# Fitting a nanobody to the helical face of a STAS domain

The target, a STAS domain-containing protein from Cellvibrio, presents a helical surface where phenylalanines, leucines and valines lie among lysines, histidines and other polar side chains. The chemical problem is to cover the greasy parts without stranding polar groups away from water.

Target sequence: MKITRKKTKDTTTLSFEGDLTIYHVTESKEELFADHERLTDKIAFDLHNVSEIDTAGVQLLLFAKVFFAKLDKTVFIVKSNEMVDAVLTKLDLTSHFSLES

Starting nanobody: QVQLVESGGGSAQPGGSLRLSCAVSGSLFGLFSIGWFRQAPGKQRELVARIFKIVDYPNYADSVKGRFTISRDNGWNTVYLQSNSLKPEDSAVYYCNVEKFYALEVREENYWGQGTQVTVSS

Predicted structure:
Amino acid sequence: MKITRKKTKDTTTLSFEGDLTIYHVTESKEELFADHERLTDKIAFDLHNVSEIDTAGVQLLLFAKVFFAKLDKTVFIVKSNEMVDAVLTKLDLTSHFSLES
Amino acid sequence: QVQLVESGGGSAQPGGSLRLSCAVSGSLFGLFSIGWFRQAPGKQRELVARIFKIVDYPNYADSVKGRFTISRDNGWNTVYLQSNSLKPEDSAVYYCNVEKFYALEVREENYWGQGTQVTVSS
């Protein structure tokens, strides 16, 4: 898993590339939360290039949303793909990741 | 179940220091944060400092940054709040808190201690 950051005016976009699974959660966690105090108040998740996601990957994304909300930051999914959407639908979590522009 | 017992509260003069301790018992695993909240009379309970297990750095309220330091032992059995340069505005009941995150259920469960009084003389 590789996470790249692109900062615009008031939003930081985190682009996830690769597998977001139990085998990569530790590495993804470290990249996701590195220097989190420097992130903008809006944090966009770009999941378009996620190749595989399992329950552990979904848990990391949900925890990140809660964690950043505790720091007065808003997390939203800006892009997804059919595989990620299918997993979120299967887990009945689509409403918790409502897309915002 | 998680149980939290605070100690180290008391009286201090302005500019003084107090060290608060929170003994944590019970099972702590998974996703959680642990830290300190405080409540002054007539005010809402507010965050002082907390550590999320998943990140390296503690989170502090702006009002205590540079004066208070949160720390923990390696086993997460004890959490400390070193409270320096105390001000009358820091007078409050200080509560230890554990917040467990149940990510797939999209909910949190909070555990609170009974509180310890900190009083800073004016």
């Amino acid at each position: 898993m590789k996470i790249t950051r692109k900062k615009t005016k008031d939003t930081t976009t985190l682009s996830f590339e690769g597998d977001l699974t139990i085998y990569h959660v530790t590495e993804s966690k470290e990249e996701l939360f590195a220097d989190h105090e420097r992130l903008t108040d809006k944090i966009a998740f770009d999941l378009h290039n996620v190749s595989e996601i399992d329950t552990a990957g979904v848990q990391l994304l949900l925890f990140a949303k809660v964690f950043f909300a505790k720091l007065d930051k808003t997390v939203f999914i800006v892009k997804s793909n059919e595989m990620v959407d299918a997993v979120l639908t299967k887990l009945d979590l689509t409403s918790h990741f409502s897309l915002e522009s | 179940q998680v149980q939290l017992v605070e100690s180290g509260g008391g009286s201090a003069q302005p500019g003084g220091s107090l060290r608060l301790s929170c003994a944590v018992s019970g099972s702590l695993f998974g996703l959680f944060s642990i830290g300190w909240f405080r409540q002054a009379p007539g005010k809402q309970r507010e965050l002082v400092a907390r550590i999320f297990k998943i990140v390296d750095y503690p989170n502090y309220a702006d009002s205590v940054k540079g004066r208070f330091t949160i720390s923990r032992d390696n086993g997460w059995n004890t959490v400390y709040l070193q409270s320096n340069s105390l001000k009358p505005e820091d007078s409050a009941v200080y509560y230890c808190n554990v917040e467990k995150f149940y990510a797939l259920e999209v909910r949190e469960e909070n555990y609170w201690g009974q509180g310890t009084q900190v009083t800073v003389s004016s």

All structures and binding outcomes here are computed predictions, and none is measured in an experiment. Each mutant is made from the current lead, initially the starting nanobody, and compared with it. CDR1, CDR2 and CDR3 are the nanobody's binding loops.

1. What does F101L do in CDR3? Result: predicted affinity falls. The binder's Phe101 rests against target Phe63 and Val66, whereas the leucine mutant cannot be placed reliably on the target. Leucine is also hydrophobic, so the ring's size or flat shape may matter.

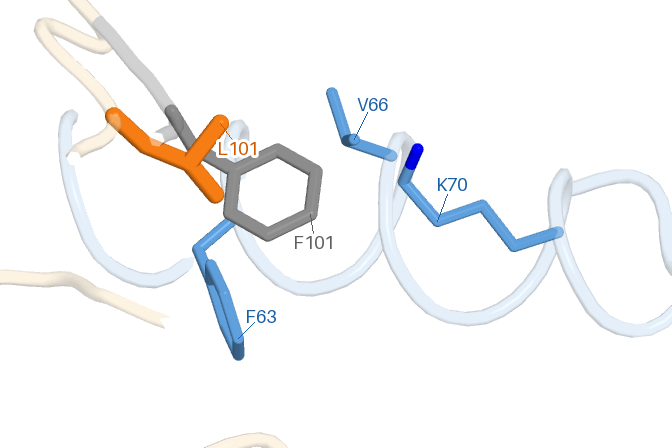
F101L beside target Phe63, Val66 and Lys70, with the old side chain gray, the new one orange and target residues blue. Here and below, any dashes link polar atoms that lie close in one sampled model; only those that persist from model to model count as bonds in the text.

2. How does L104Y, further along CDR3, fare? Result: it is predicted to be deleterious. Leu104 touches target Thr55 and Gln59, but with tyrosine the complex becomes uncertain. A rigid aromatic ring may fit this spot poorly.

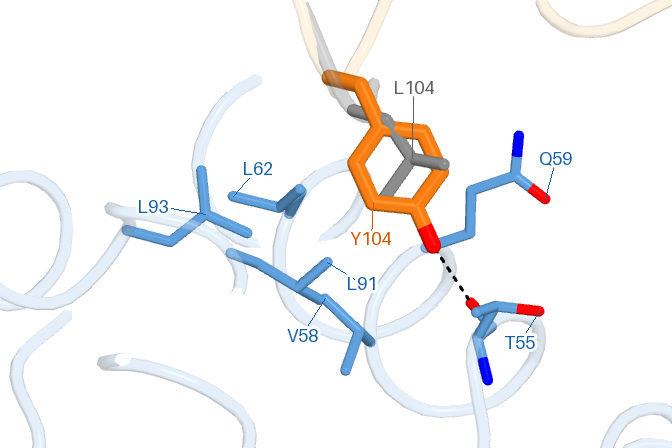
L104Y with target residues including Thr55, Gln59 and Leu62.

3. What follows from V106L in the same loop? Result: predicted affinity decreases. Val106 lies against target His96, and the mutant has no dependable binding arrangement. Leucine's extra length may be awkward here.

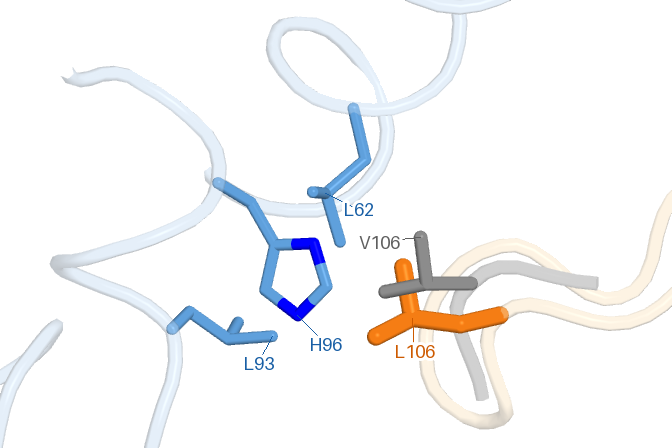
V106L with target Leu62, Leu93 and His96.

4. What if E105L replaces a CDR3 charge with a hydrophobic side chain? Result: it is predicted to weaken binding. Glu105 has no consistent partner on the target, yet the mutant's placement is unreliable. The contacts do not explain this loss.

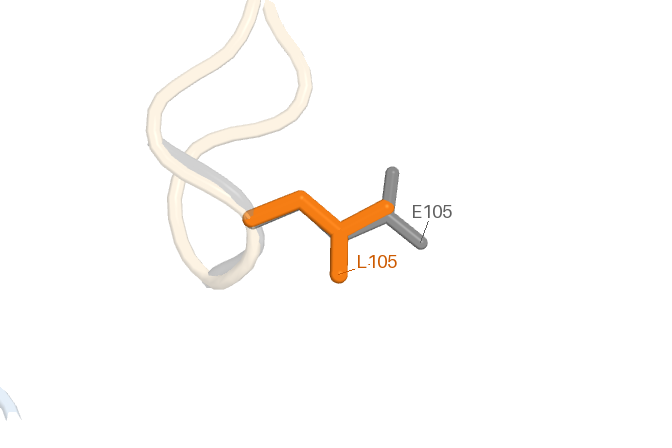
E105L, with no target residue near enough to draw.

5. How does L31R in CDR1 compare? Result: predicted affinity falls. Leu31 meets target Phe63, while the arginine mutant yields no convincing complex. A charge is plausibly costly in place of this nonpolar contact.

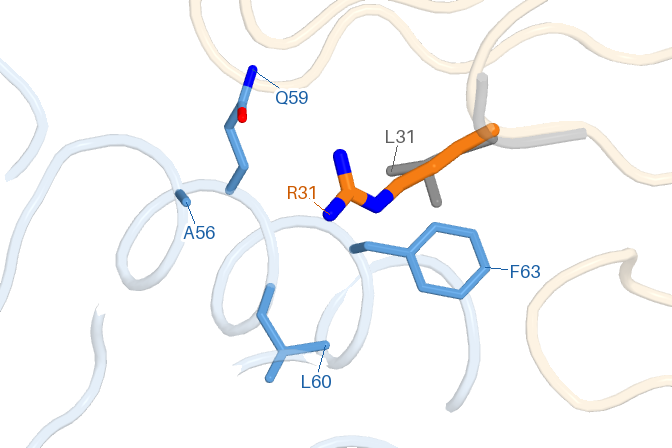
L31R with target Ala56, Gln59, Leu60 and Phe63.

6. What is the effect of D56G in CDR2? Result: the mutation is predicted to be deleterious. Asp56 makes no lasting contact with the target, and the glycine mutant's position is uncertain. Glycine might loosen the loop, but the contacts offer no explanation.

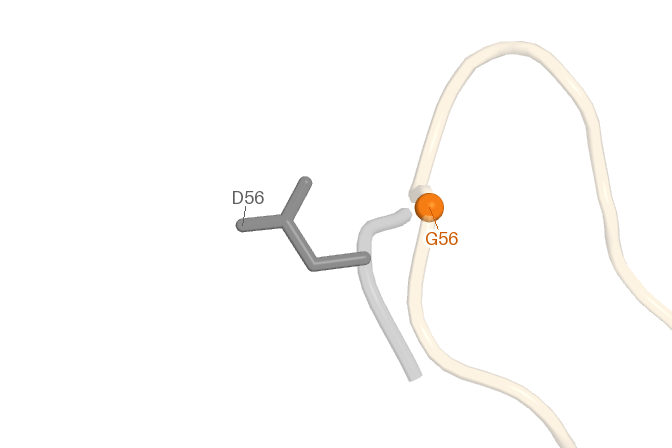
D56G, with no target residue within drawing range.

7. What about F101M in CDR3? Result: predicted affinity decreases. Methionine removes the ring that meets target Phe63 and Val66, and no trustworthy complex emerges. As with leucine, hydrophobic character alone seems insufficient.

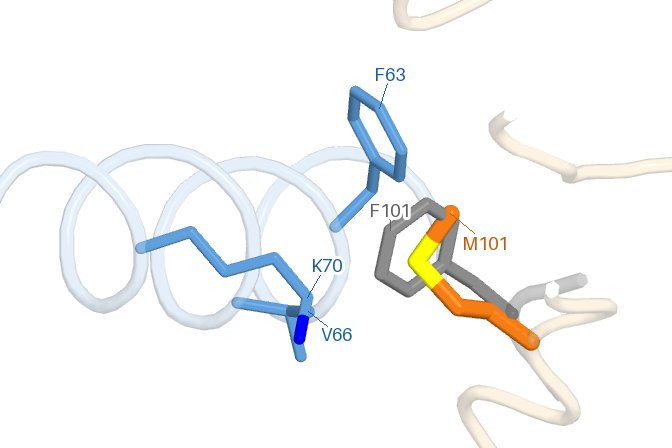
F101M with target Phe63, Val66 and Lys70.

8. What happens when V55N puts an amide in CDR2? Result: predicted affinity rises sharply, and this mutant becomes the current lead. Asn55 touches target Phe33 and Phe67, just as valine does, while the binder's Tyr57 gains contacts with target Phe67 and Leu71. Asparagine tolerates backbone shapes that branched valine disfavors, so it may let the loop bring Tyr57 onto this hydrophobic patch.

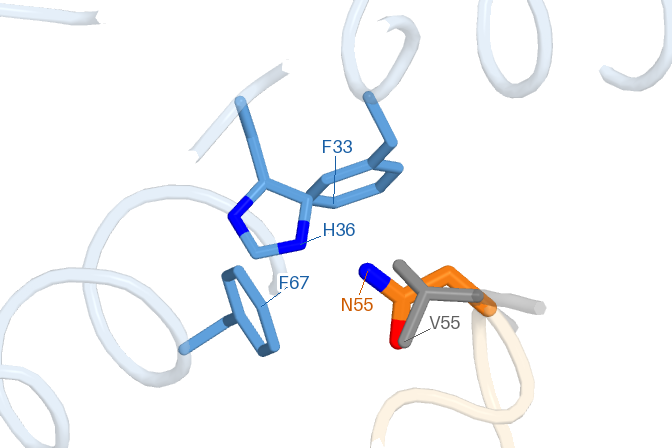
V55N with target Phe33, His36 and Phe67.

9. How does the current lead respond to L104V in CDR3? Result: the mutation is predicted to weaken binding. Leucine sits against target Thr55 and Gln59, whereas valine only grazes Gln59, Leu62 and Leu93. The shorter side chain probably lacks reach.

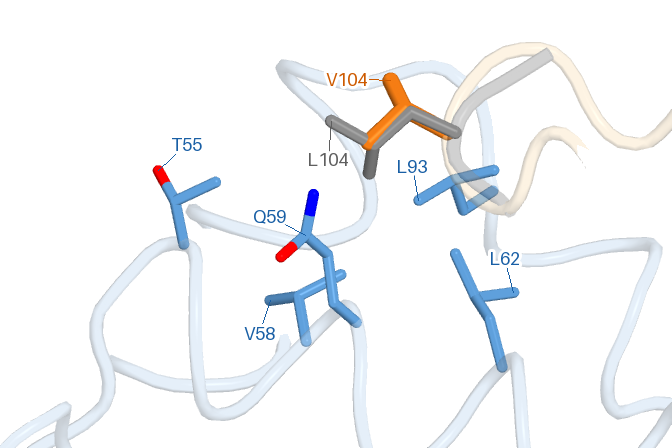
L104V with target Thr55, Val58, Gln59, Leu62 and Leu93.

10. What does L104A do at that position? Result: predicted affinity falls steeply. Alanine removes most of the side chain that reaches target Thr55 and Gln59, and the nanobody is no longer placed with any certainty. This also suggests that length matters.

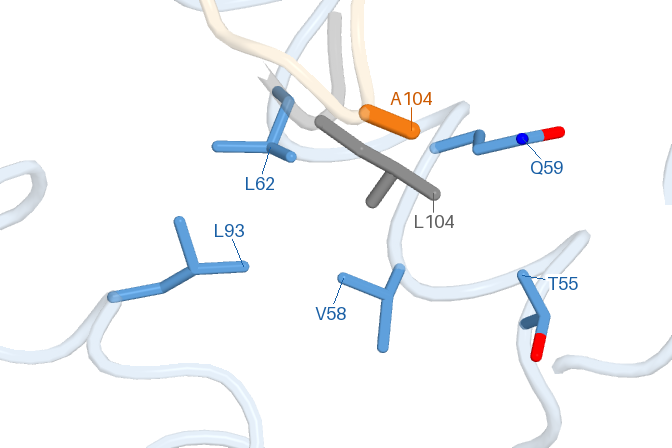
L104A with target Thr55, Val58, Gln59, Leu62 and Leu93.

11. How does V106H in CDR3 fare? Result: it is predicted to be deleterious. Histidine keeps valine's contact with target His96, but the binder's Ala103 loses target Gln59. A larger residue may displace the loop, which would also fit V106L.

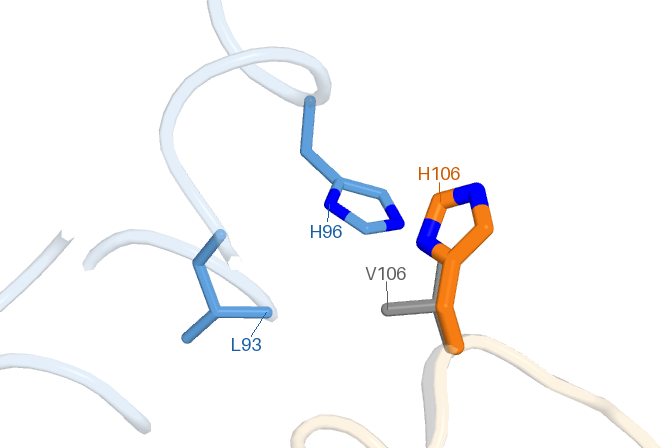
V106H with target Leu93 and His96.

12. What if F52Y adds a hydroxyl in CDR2? Result: predicted affinity decreases greatly. Phe52 lies against target Phe67 and Lys70, and the tyrosine mutant has no reliable fit. The hydroxyl may lack room, or be buried without a hydrogen-bond partner.

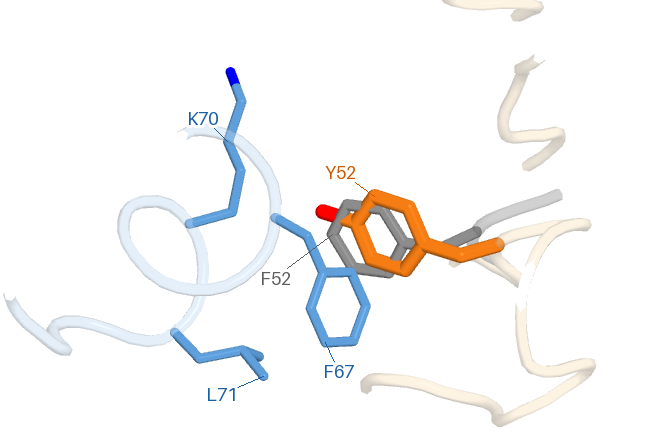
F52Y with target Phe67, Lys70 and Leu71.

13. What does F101L do with Asn55 in the binder? Result: predicted affinity falls. Here Phe101 contacts target Val66 and Lys70, while leucine contacts Phe63 and Val66. Leucine stays on the hydrophobic patch but apparently cannot extend to the lysine.

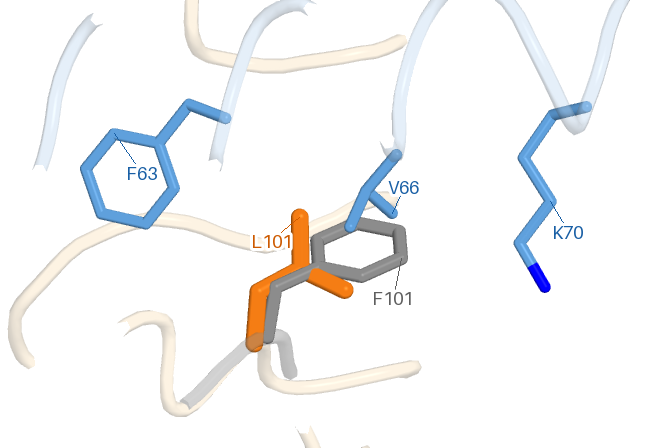
F101L with target Phe63, Val66 and Lys70.

14. What comes of S33A, which removes a hydroxyl in CDR1? Result: it is predicted to be beneficial, and joins V55N in the current lead. Neither serine nor alanine consistently touches the target, and the binder's Leu104 loses its contact with target Thr55. These contacts do not account for the gain, which may arise within the nanobody.

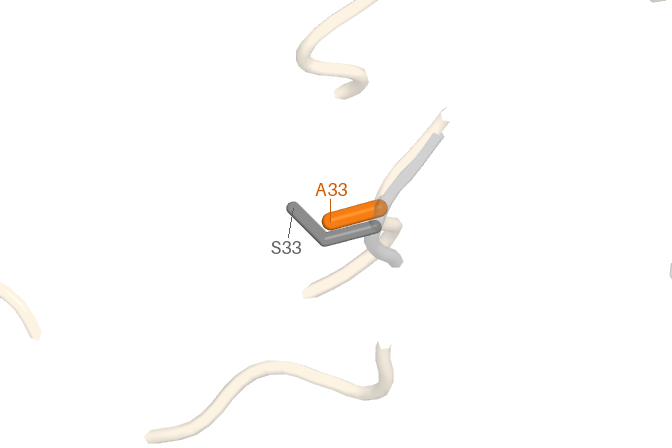
S33A, with no target residue near enough to draw.

15. How does F101L behave on the S33A/V55N background? Result: it is predicted to weaken binding. Phe101 spans target Phe63, Val66 and Lys70, and leucine keeps Phe63 and Val66 but misses Lys70. The preference for the ring holds on each background tested.

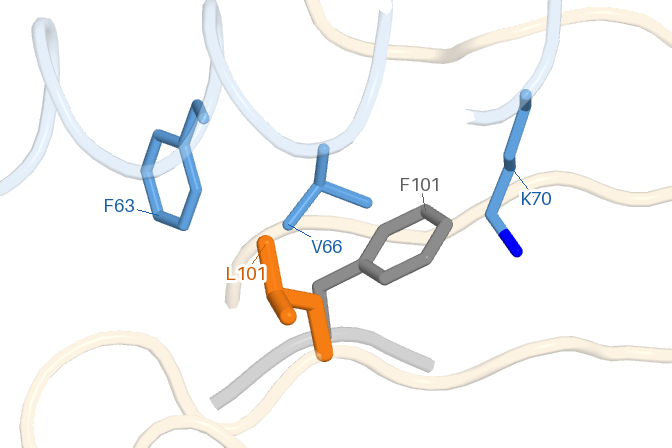
F101L with target Phe63, Val66 and Lys70.

16. What happens when L104R brings a positive charge to CDR3? Result: it is predicted to be roughly neutral, and the current lead keeps leucine. Leu104 contacts target Gln59, which arginine only brushes. Elsewhere, binder Phe32 gains target Val66 and Phe67, while binder Leu31 loses Phe63 and binder Phe101 loses Lys70. These shifts may cancel, and arginine's long, flexible chain may partly stand in for leucine.

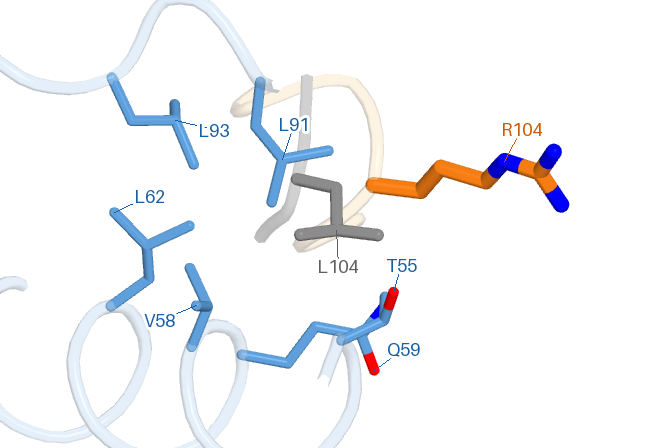
L104R with target residues including Thr55, Gln59 and Leu62.

17. What is the effect of N55V in CDR2? Result: predicted affinity falls sharply. Asn55 here touches target Phe67, and valine touches Phe33 as well. However, binder Arg50 loses its hydrogen bond to the backbone of target Lys70, and binder Ile54 loses target Phe33. Position 55 again seems to act through the placement of its neighbors.

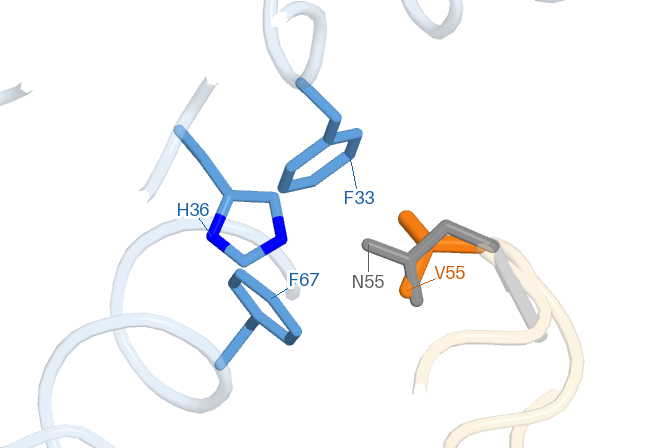
N55V with target Phe33, His36 and Phe67.

18. What does N110D, adding a negative charge in CDR3, do? Result: predicted affinity increases, and the mutation is kept. Neither residue has a regular partner on the target. Binder Phe32 gains target Phe63, Val66 and Phe67, while binder Leu31 loses Phe63 and binder Phe101 loses Lys70. The benefit may be indirect, though a similar rearrangement accompanies the neutral L104R, so Phe32 is an incomplete explanation.

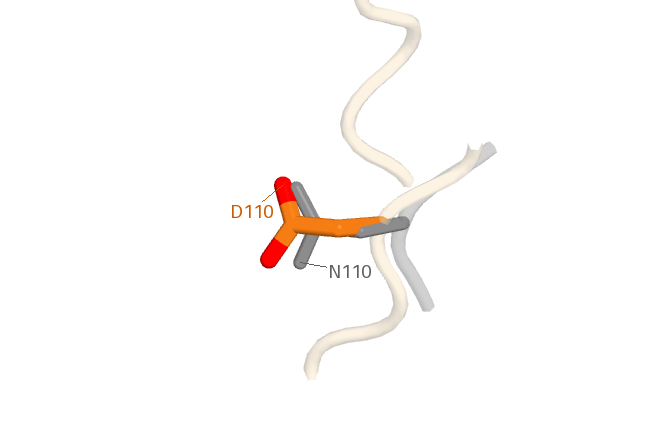
N110D, with no target residue within drawing range.

The best design overall is S33A/V55N/N110D. Its predicted affinity is far higher than the starting nanobody's, although confidence in its modelled interface is only moderate.

Final sequence: QVQLVESGGGSAQPGGSLRLSCAVSGSLFGLFAIGWFRQAPGKQRELVARIFKINDYPNYADSVKGRFTISRDNGWNTVYLQSNSLKPEDSAVYYCNVEKFYALEVREEDYWGQGTQVTVSS

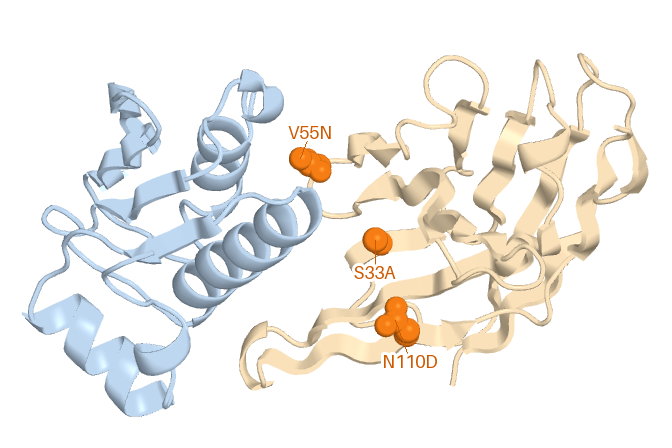
The whole final complex, with the target pale blue, the binder pale orange and the side chains changed by S33A/V55N/N110D as orange spheres.

The predictions favor a binder that covers target Phe63, Val66, Phe67 and Leu71 with aromatic rings, here Phe32, Phe52, Tyr57 and Phe101, supported by Ile54 and Ala103. Polar partners complete the interface. Target Lys70 forms salt bridges with binder Glu99 and Glu108, and its backbone accepts a hydrogen bond from binder Arg50, despite their like charges lying close. Binder Tyr57 also hydrogen-bonds to target Glu37.

Among the binder residues tried, the predictions favor phenylalanine at 52 and 101, asparagine at 55, compact valine at 106, and a nonaromatic side chain with at least leucine's reach at 104. They also favor Ala33 and Asp110, neither of which consistently touches the target. They argue against a hydroxyl at 52, valine at 55, removing the ring at 101, shortening 104, enlarging 106, and introducing Arg31, Gly56 or Leu105.